The target is a MarR family transcriptional regulator from Erythrobacteraceae. The site is a largely helical surface, with hydrophobic patches flanked by glutamates and a short loop.

Target sequence: MSEPFGLPTGSLTVMALVEANPGSSQAALATQAGITGPSLVGILDELEKRGLVRRERSPTDRRRNMLVLTDEGKAMSERLFTAVDAIETPIREALGKEDYAQLIAALERAIAACVEGEDGR

The starting binder laid a β-sheet across this surface: RLRLRFLRQGNVNFAFLFLEDEDGRQRPLAAAARDENGRSLRVSQYEENERGDFIYIFRDSDGRPLVVRVVPQ

Folding the sequences together gives this model.
């Protein structure tokens, strides 16, 4: 499904990282997203222009700014998370909701088996 | 053909299912994650970054996002 909100590629990733990692440097965010510093700066500039992200002075270190989602940015991030299900849409349509749920449950059981093997004595 | 990859990030374990074509190119099909308490996290979004990595966005029970970058093999 096409992006309905006209955001640049990478915007969803960057908003999620900012929300999950308050106070992270731009360099750390770029590394986590797997993009270049200039690419991250370009995305942040657009998000700031749209009022989805802003910069604040750190309350614990006055020499640093931190990135935060605005209230509008949090709302947009949640709308995208609930409105678009890009990974599962084609497979869910092909399998039906019940069979898709069984696929996900099987993957979760596989994860559990791997964890138990690591912890088993 | 289908490829299944397991990853761990912090205290969360992931399974990623991919379709691999004859050229070795991978396409995401499904993903699942379980946190340290055995709770499932829902994924509803992924993006491909400029390097061709897949970036998955999960949310935990508190609504907090967890971002996972998966590099194609």

All structures and effects described here came from computation, with nothing measured experimentally. Each design was built on, and compared with, the best one so far, called the incumbent. Residues belong to the binder unless assigned to the target.

The first design had valine in place of Leu29, leucine in place of Val43 and leucine in place of Glu47. It was predicted to bind far worse, with no reliable bound structure. Leu29 and Val43 had touched the target's Ile91 and Ile87, respectively, and Glu47 had hydrogen-bonded to its Gly10 and Thr13. Leucine cannot make those side-chain bonds, but no single cause could be assigned.

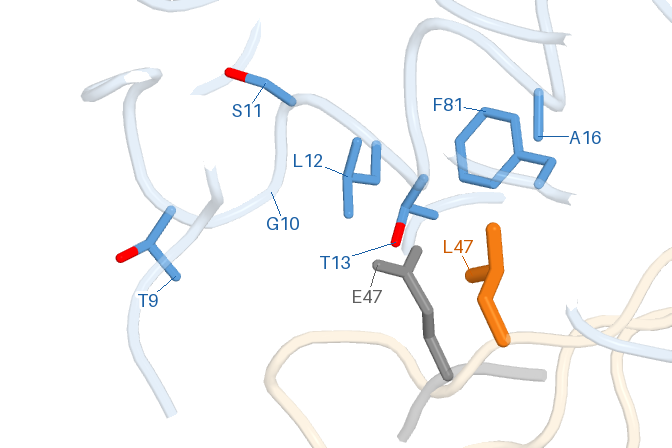
Leucine in place of Glu47 near the target's Gly10, Leu12 and Thr13, with the old side chain gray, the new one orange and target residues blue. Only one of the repeated predictions is pictured each time, with dashes for its possible hydrogen bonds; the text counts only contacts that most of the models share.

With phenylalanine in place of Arg51 and histidine in place of Arg69, predicted affinity was lower. Phe51 still touched the target's Gly34 but lacked arginine's hydrogen bond to its backbone. His69 gained a bond to the backbone of the target's Gln32, while Asn49 lost one to its Ala33. Exposed loop backbone needs polar partners, so the lost bonds may have outweighed the gain.

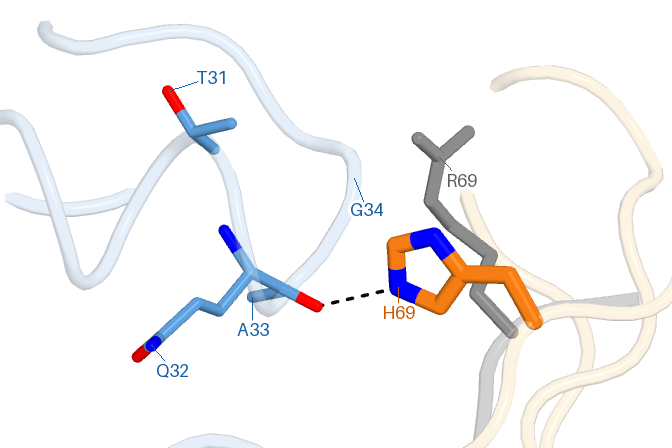
Histidine in place of Arg69, beside the target's Thr31 to Gly34.

Next came glycine in place of Ala30, aspartate in place of Asn49 and methionine in place of Arg51, a design predicted to bind worse. Asp49 and Met51 lost their predecessors' hydrogen bonds to the target's Ala33–Gly34 backbone, consistent with neither side chain being a donor. Gly30 reached less of the hydrophobic surface than alanine had. New salt bridges elsewhere apparently did not compensate.

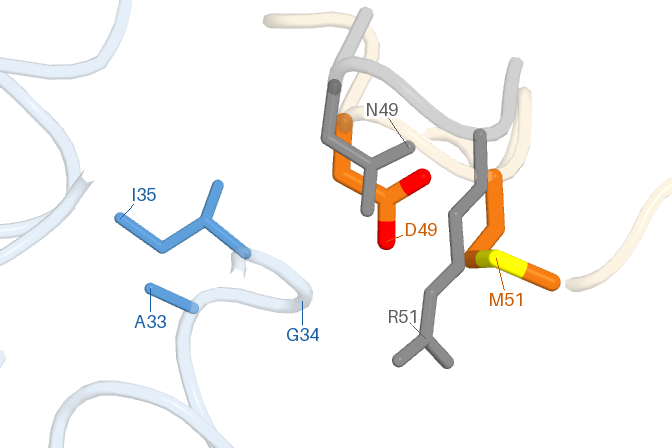
Aspartate in place of Asn49 and methionine in place of Arg51, by the target's Ala33, Gly34 and Ile35.

Alanine in place of both Arg59 and Pro65 gave a far lower predicted affinity and no dependable model of the complex. Arg59 had formed a salt bridge with the target's Glu19, hydrogen-bonded to its Ser77 and leaned against its Phe81. Pro65 had covered the target's Ala16, Glu19 and Ala20. Two methyl groups probably could not replace that mix of charge and packing.

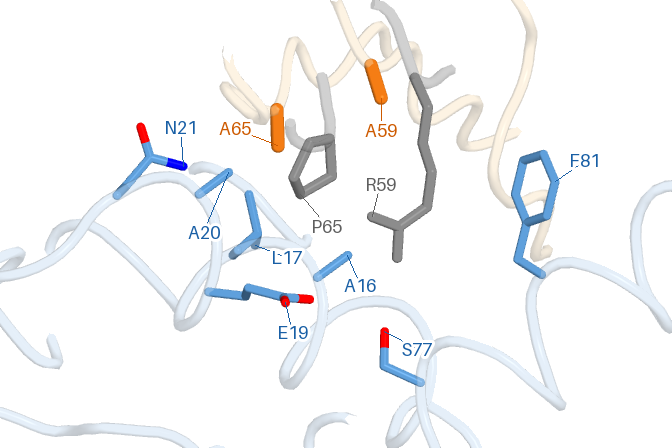
Alanine in place of Arg59 and Pro65, near the target's Ala16, Glu19, Ser77 and Phe81.

A design with serine in place of Asn13 and proline in place of Ile57 was predicted to bind worse. The shorter serine only grazed the target's Ile111 and Val115, which asparagine had rested against. Pro57 kept the target's Leu12 but exchanged its Ala16 for Phe81, and Arg59 switched from the target's Glu19 to Glu78. Proline lacks a backbone NH and may also have distorted the strand.

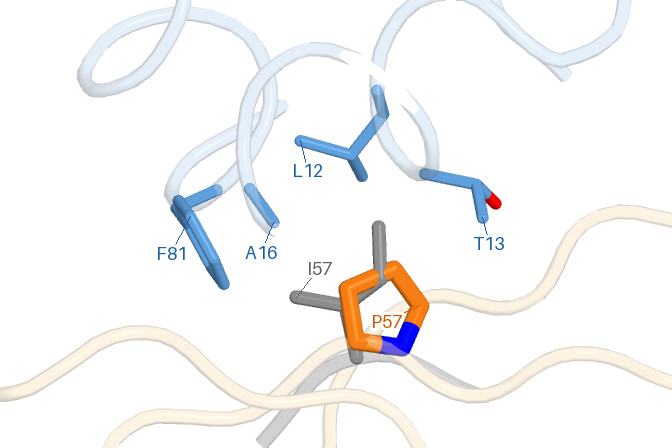
Proline in place of Ile57, facing the target's Leu12, Ala16 and Phe81.

Lysine in place of Arg8, valine in place of Leu29 and alanine in place of Gln45 gave a higher predicted affinity, and this design became the incumbent. Lys8 gave up a salt bridge to the target's Glu118, and Val29 kept the contact with its Ile91. Ala45 settled against the target's Leu12 and Phe81, which glutamine had only brushed. A small nonpolar group plausibly suited that patch, though its contribution was not isolated.

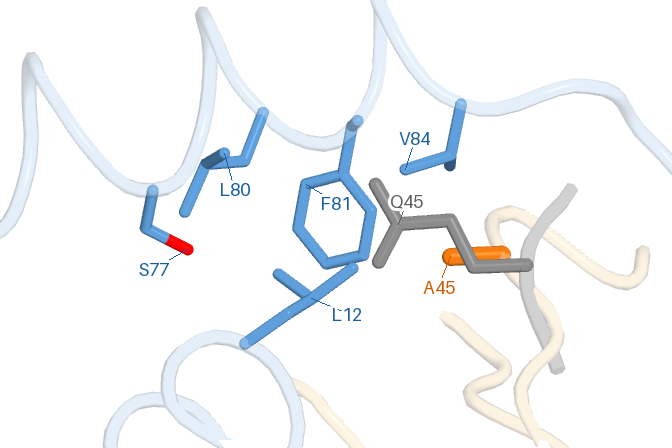
Alanine in place of Gln45, near the target's Leu12, Phe81 and Val84.

Predicted affinity fell with phenylalanine in place of Ala30 and leucine in place of Arg51. The ring reached the target's Glu88, Ile91, Tyr100, Ile104 and Leu107, but neighboring Ala32 lost its contact with that same Leu107, suggesting displacement of the sheet. Leu51 meanwhile forfeited the hydrogen bond to the target's Gly34.

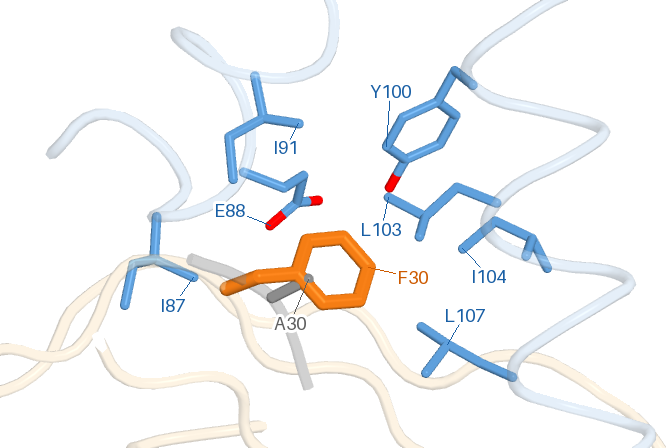
Phenylalanine in place of Ala30, among the target's Ile91, Tyr100, Ile104 and Leu107.

Glycine in place of Ala30, together with alanine in place of Gly63, was predicted to bind worse. Both positions had made only glancing contacts and made fewer afterward. Farther away, Phe6 and Asn13 both came off the target's Ile111. Glycine tends to destabilize strands, so the sheet may have loosened, but the local contacts explained little.

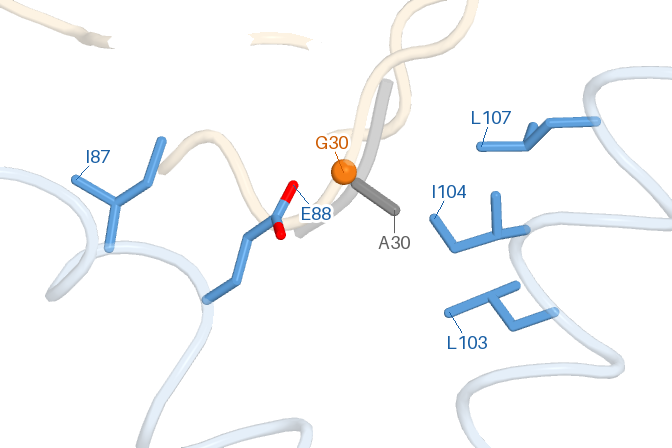
Glycine in place of Ala30, near the target's Ile87, Leu103 and Leu107.

With phenylalanine in place of Ala32 and tryptophan in place of Glu50, predicted affinity was far lower. Phe32 added the target's Ile104 to its existing contact with Leu107. Trp50 lost glutamate's hydrogen bonds to the target's Thr36 and Ser39 and bonded to its Gly34 instead, while Arg51 lost its own bond there. Either ring could have crowded the interface, and the polar contacts at position 50 may have been hard to replace.

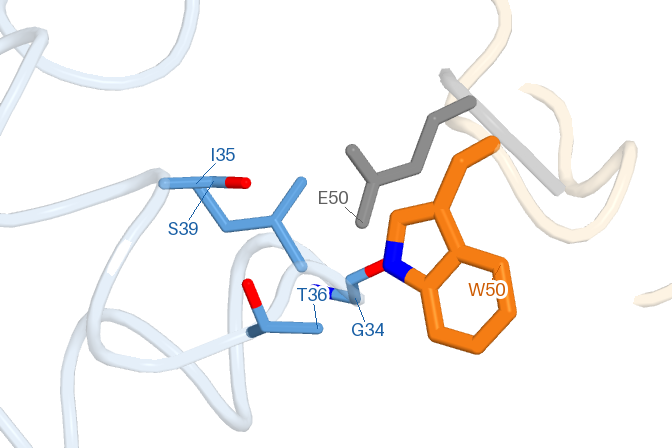
Tryptophan in place of Glu50, beside the target's Gly34, Ile35, Thr36 and Ser39.

The design with isoleucine in place of Ala32 and leucine in place of Arg51 was predicted to bind worse. Ile32 spread across the target's Ile104, Leu107, Glu108 and Ile111, but Arg34 lost contact with its Glu108 and Glu116. Extra bulk at position 32 seemed to come at a neighbor's expense, although Leu51 also lacked the bond to the target's Gly34.

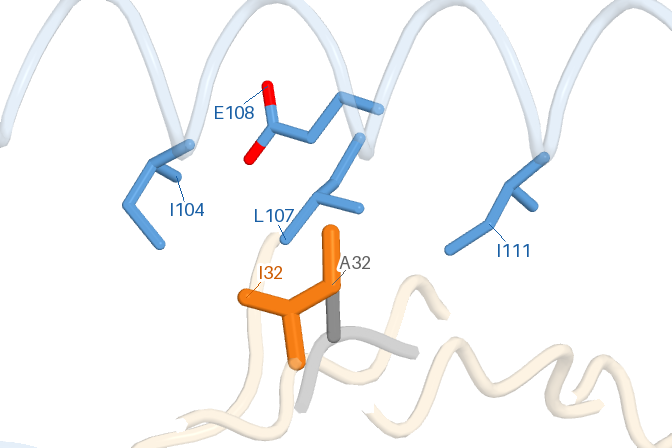
Isoleucine in place of Ala32, facing the target's Ile104, Leu107, Glu108 and Ile111.

Lysine in place of Asp23 and leucine in place of Glu47 were predicted to bind better, and both mutations entered the incumbent. Position 23 had no lasting target contact either way. Glu47 had hydrogen-bonded to the target's Thr13 but sat near its like-charged Glu3, whereas leucine nestled against its Leu12 and Val84. Trading repulsion for hydrophobic contact probably helped, as might Arg59's new salt bridge to the target's Glu78. Leu47 had also been in the first design, so its value apparently depended on the surrounding sequence.

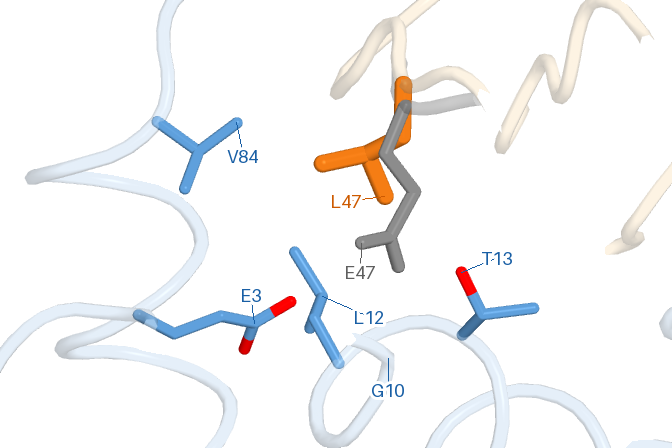
Leucine in place of Glu47, with the target's Glu3, Leu12, Thr13 and Val84.

Serine in place of Asp53 and histidine in place of Tyr56 sent predicted affinity sharply lower. Position 53 lost a faint contact with the target's Gly34, histidine failed to keep tyrosine's contact with its Ile87, and Ala45 came away from its Phe81. These modest losses did not fully explain the drop, and the binder's own sheet may have suffered.

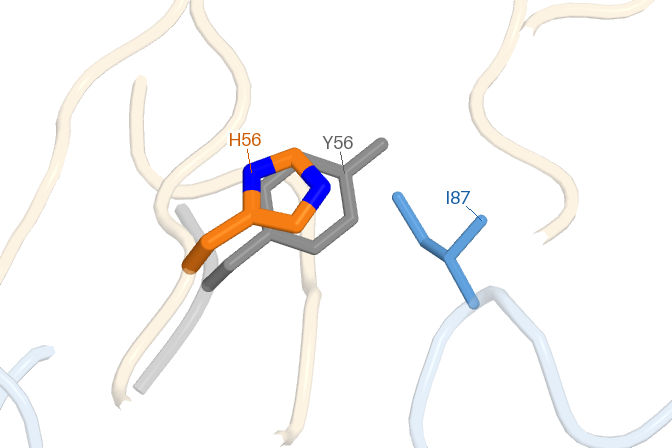
Histidine in place of Tyr56, near the target's Ile87.

Tyrosine in place of Glu50 and phenylalanine in place of Arg59 made a design predicted to bind far worse, for which no trustworthy bound structure emerged. Glu50 had hydrogen-bonded to the target's Thr36 and Ser39, and Arg59 had paired with its Glu78 while lying against its Phe81. Neutral rings probably could not substitute at these two polar anchors.

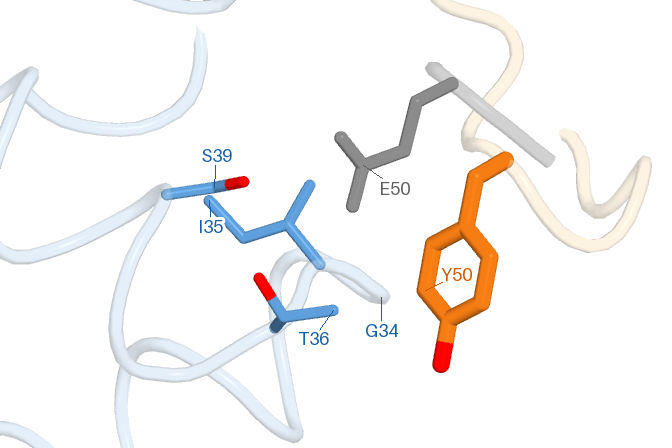
Tyrosine in place of Glu50, by the target's Ile35, Thr36 and Ser39.

With aspartate in place of Asn11, asparagine in place of Arg51 and glutamate in place of Asp62, predicted affinity was essentially unchanged, and the incumbent stayed. Positions 11 and 62 remained clear of the target. Arg51 only skimmed the target's Gly34 in this incumbent, while Asn51 hydrogen-bonded to its backbone. That suggested a neutral donor could serve here too.

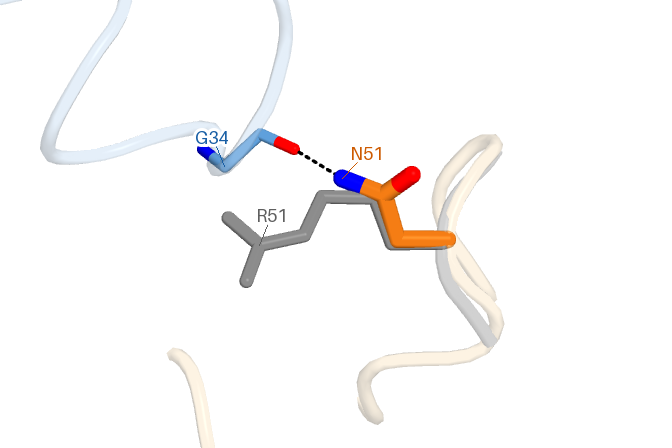
Asparagine in place of Arg51, next to the target's Gly34.

Leucine in place of Arg34 and lysine in place of Pro65 were predicted to bind worse. Leu34 still touched the target's Glu108 and Ile111 but could not form the salt bridge to its Glu116. Lys65 paired with the target's Glu19 and Glu78 and touched its Phe81, but left its Ala16. Arg59 lost that Phe81 contact, and Glu50 lost its hydrogen bonds, so the new charge pairs may have come with a poorer overall fit.

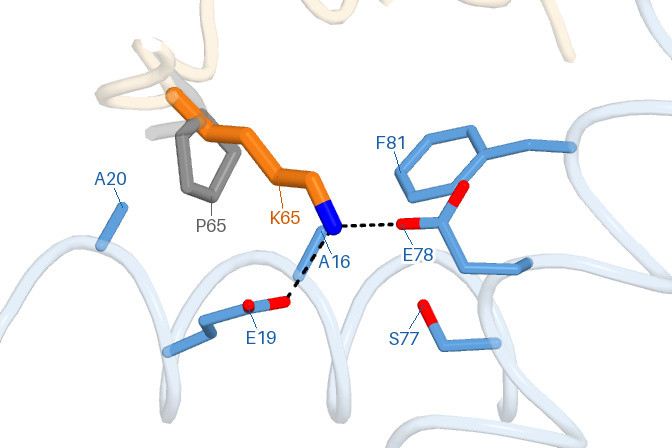
Lysine in place of Pro65, with the target's Ala16, Glu19, Glu78 and Phe81.

Predicted affinity was far lower with lysine in place of Ala45 and leucine in place of Asp53. Lys45 abandoned the target's Phe81 and only brushed its Val84, Ala86 and Glu88, as though too long and charged for alanine's niche. Leu53 grazed the target's Gly34 much as aspartate had, yet nearby Glu50 and Arg69 lost hydrogen bonds. Both designs that replaced Asp53 fared poorly, so it may support the binder's shape.

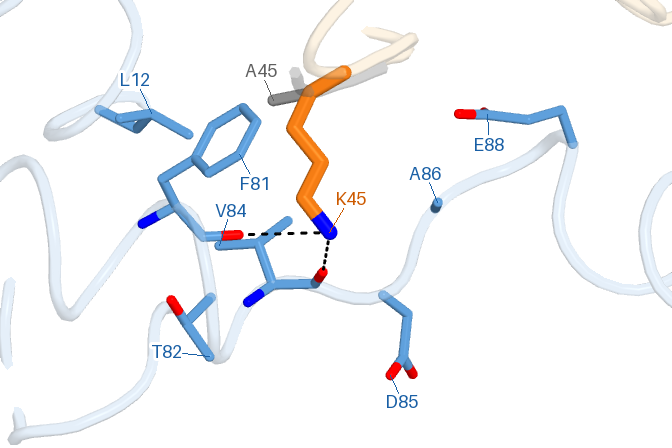
Lysine in place of Ala45, near the target's Phe81, Val84, Ala86 and Glu88.

A design with leucine in place of Val43 and glutamine in place of Tyr46 was predicted to bind better and became the incumbent. Valine had been just within reach of the target's Ala86, and tyrosine had rested on its Ile87. Neither replacement touched the target consistently, so direct contacts did not explain the gain.

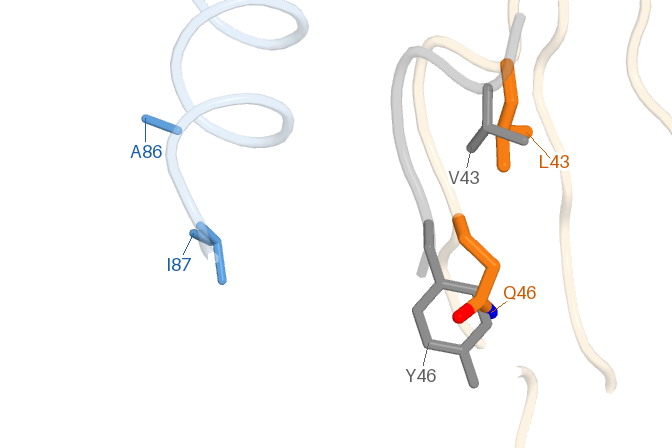
Leucine in place of Val43 and glutamine in place of Tyr46, near the target's Ala86 and Ile87.

That design was the overall best, with a confidently modelled interface and a predicted affinity far higher than the starting binder's. It carried Lys8, Lys23, Val29, Leu43, Ala45, Gln46 and Leu47, including all three mutations that had fared so poorly together in the first design.

Final sequence: RLRLRFLKQGNVNFAFLFLEDEKGRQRPVAAAARDENGRSLRLSAQLENERGDFIYIFRDSDGRPLVVRVVPQ

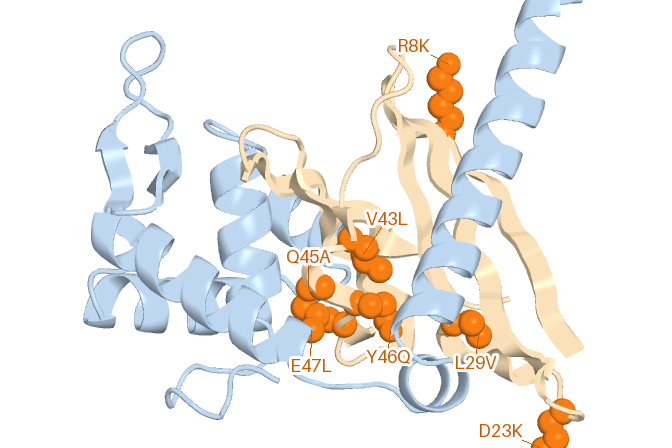
The final complex, with the target pale blue, the binder pale orange and side chains that differ from the start as orange spheres.

Because mutations always came in groups, preferences at single positions remain inferences. On this target, the predictions favored a close-fitting nonpolar sheet with polar anchors at its edges. Phe6, Ala15, Leu17, Val29, Ala30 and Ala32 covered the target's Ile91 and its helix from Leu103 to Cys114, with Asn13 and Arg34 alongside. Alanine was preferred at positions 30 and 32. Ala45, Leu47, Ile57, Pro65 and Val67 supplied small or aliphatic side chains to the patch around the target's Leu12, Ala16 and Phe81.

At the edges, the predictions favored hydrogen-bond donors at positions 49, 51 and 69 for the backbone of the target's Thr31 to Gly34, glutamate at 50 for its Ser39, and arginine at 59 for its Glu78 and Phe81. They disfavored designs with extra bulk at 30 or 32, glycine at 30, lysine at 45, proline at 57, aromatic rings at 50 or 59, hydrophobic residues at 51, or replacements for Asp53 or Pro65.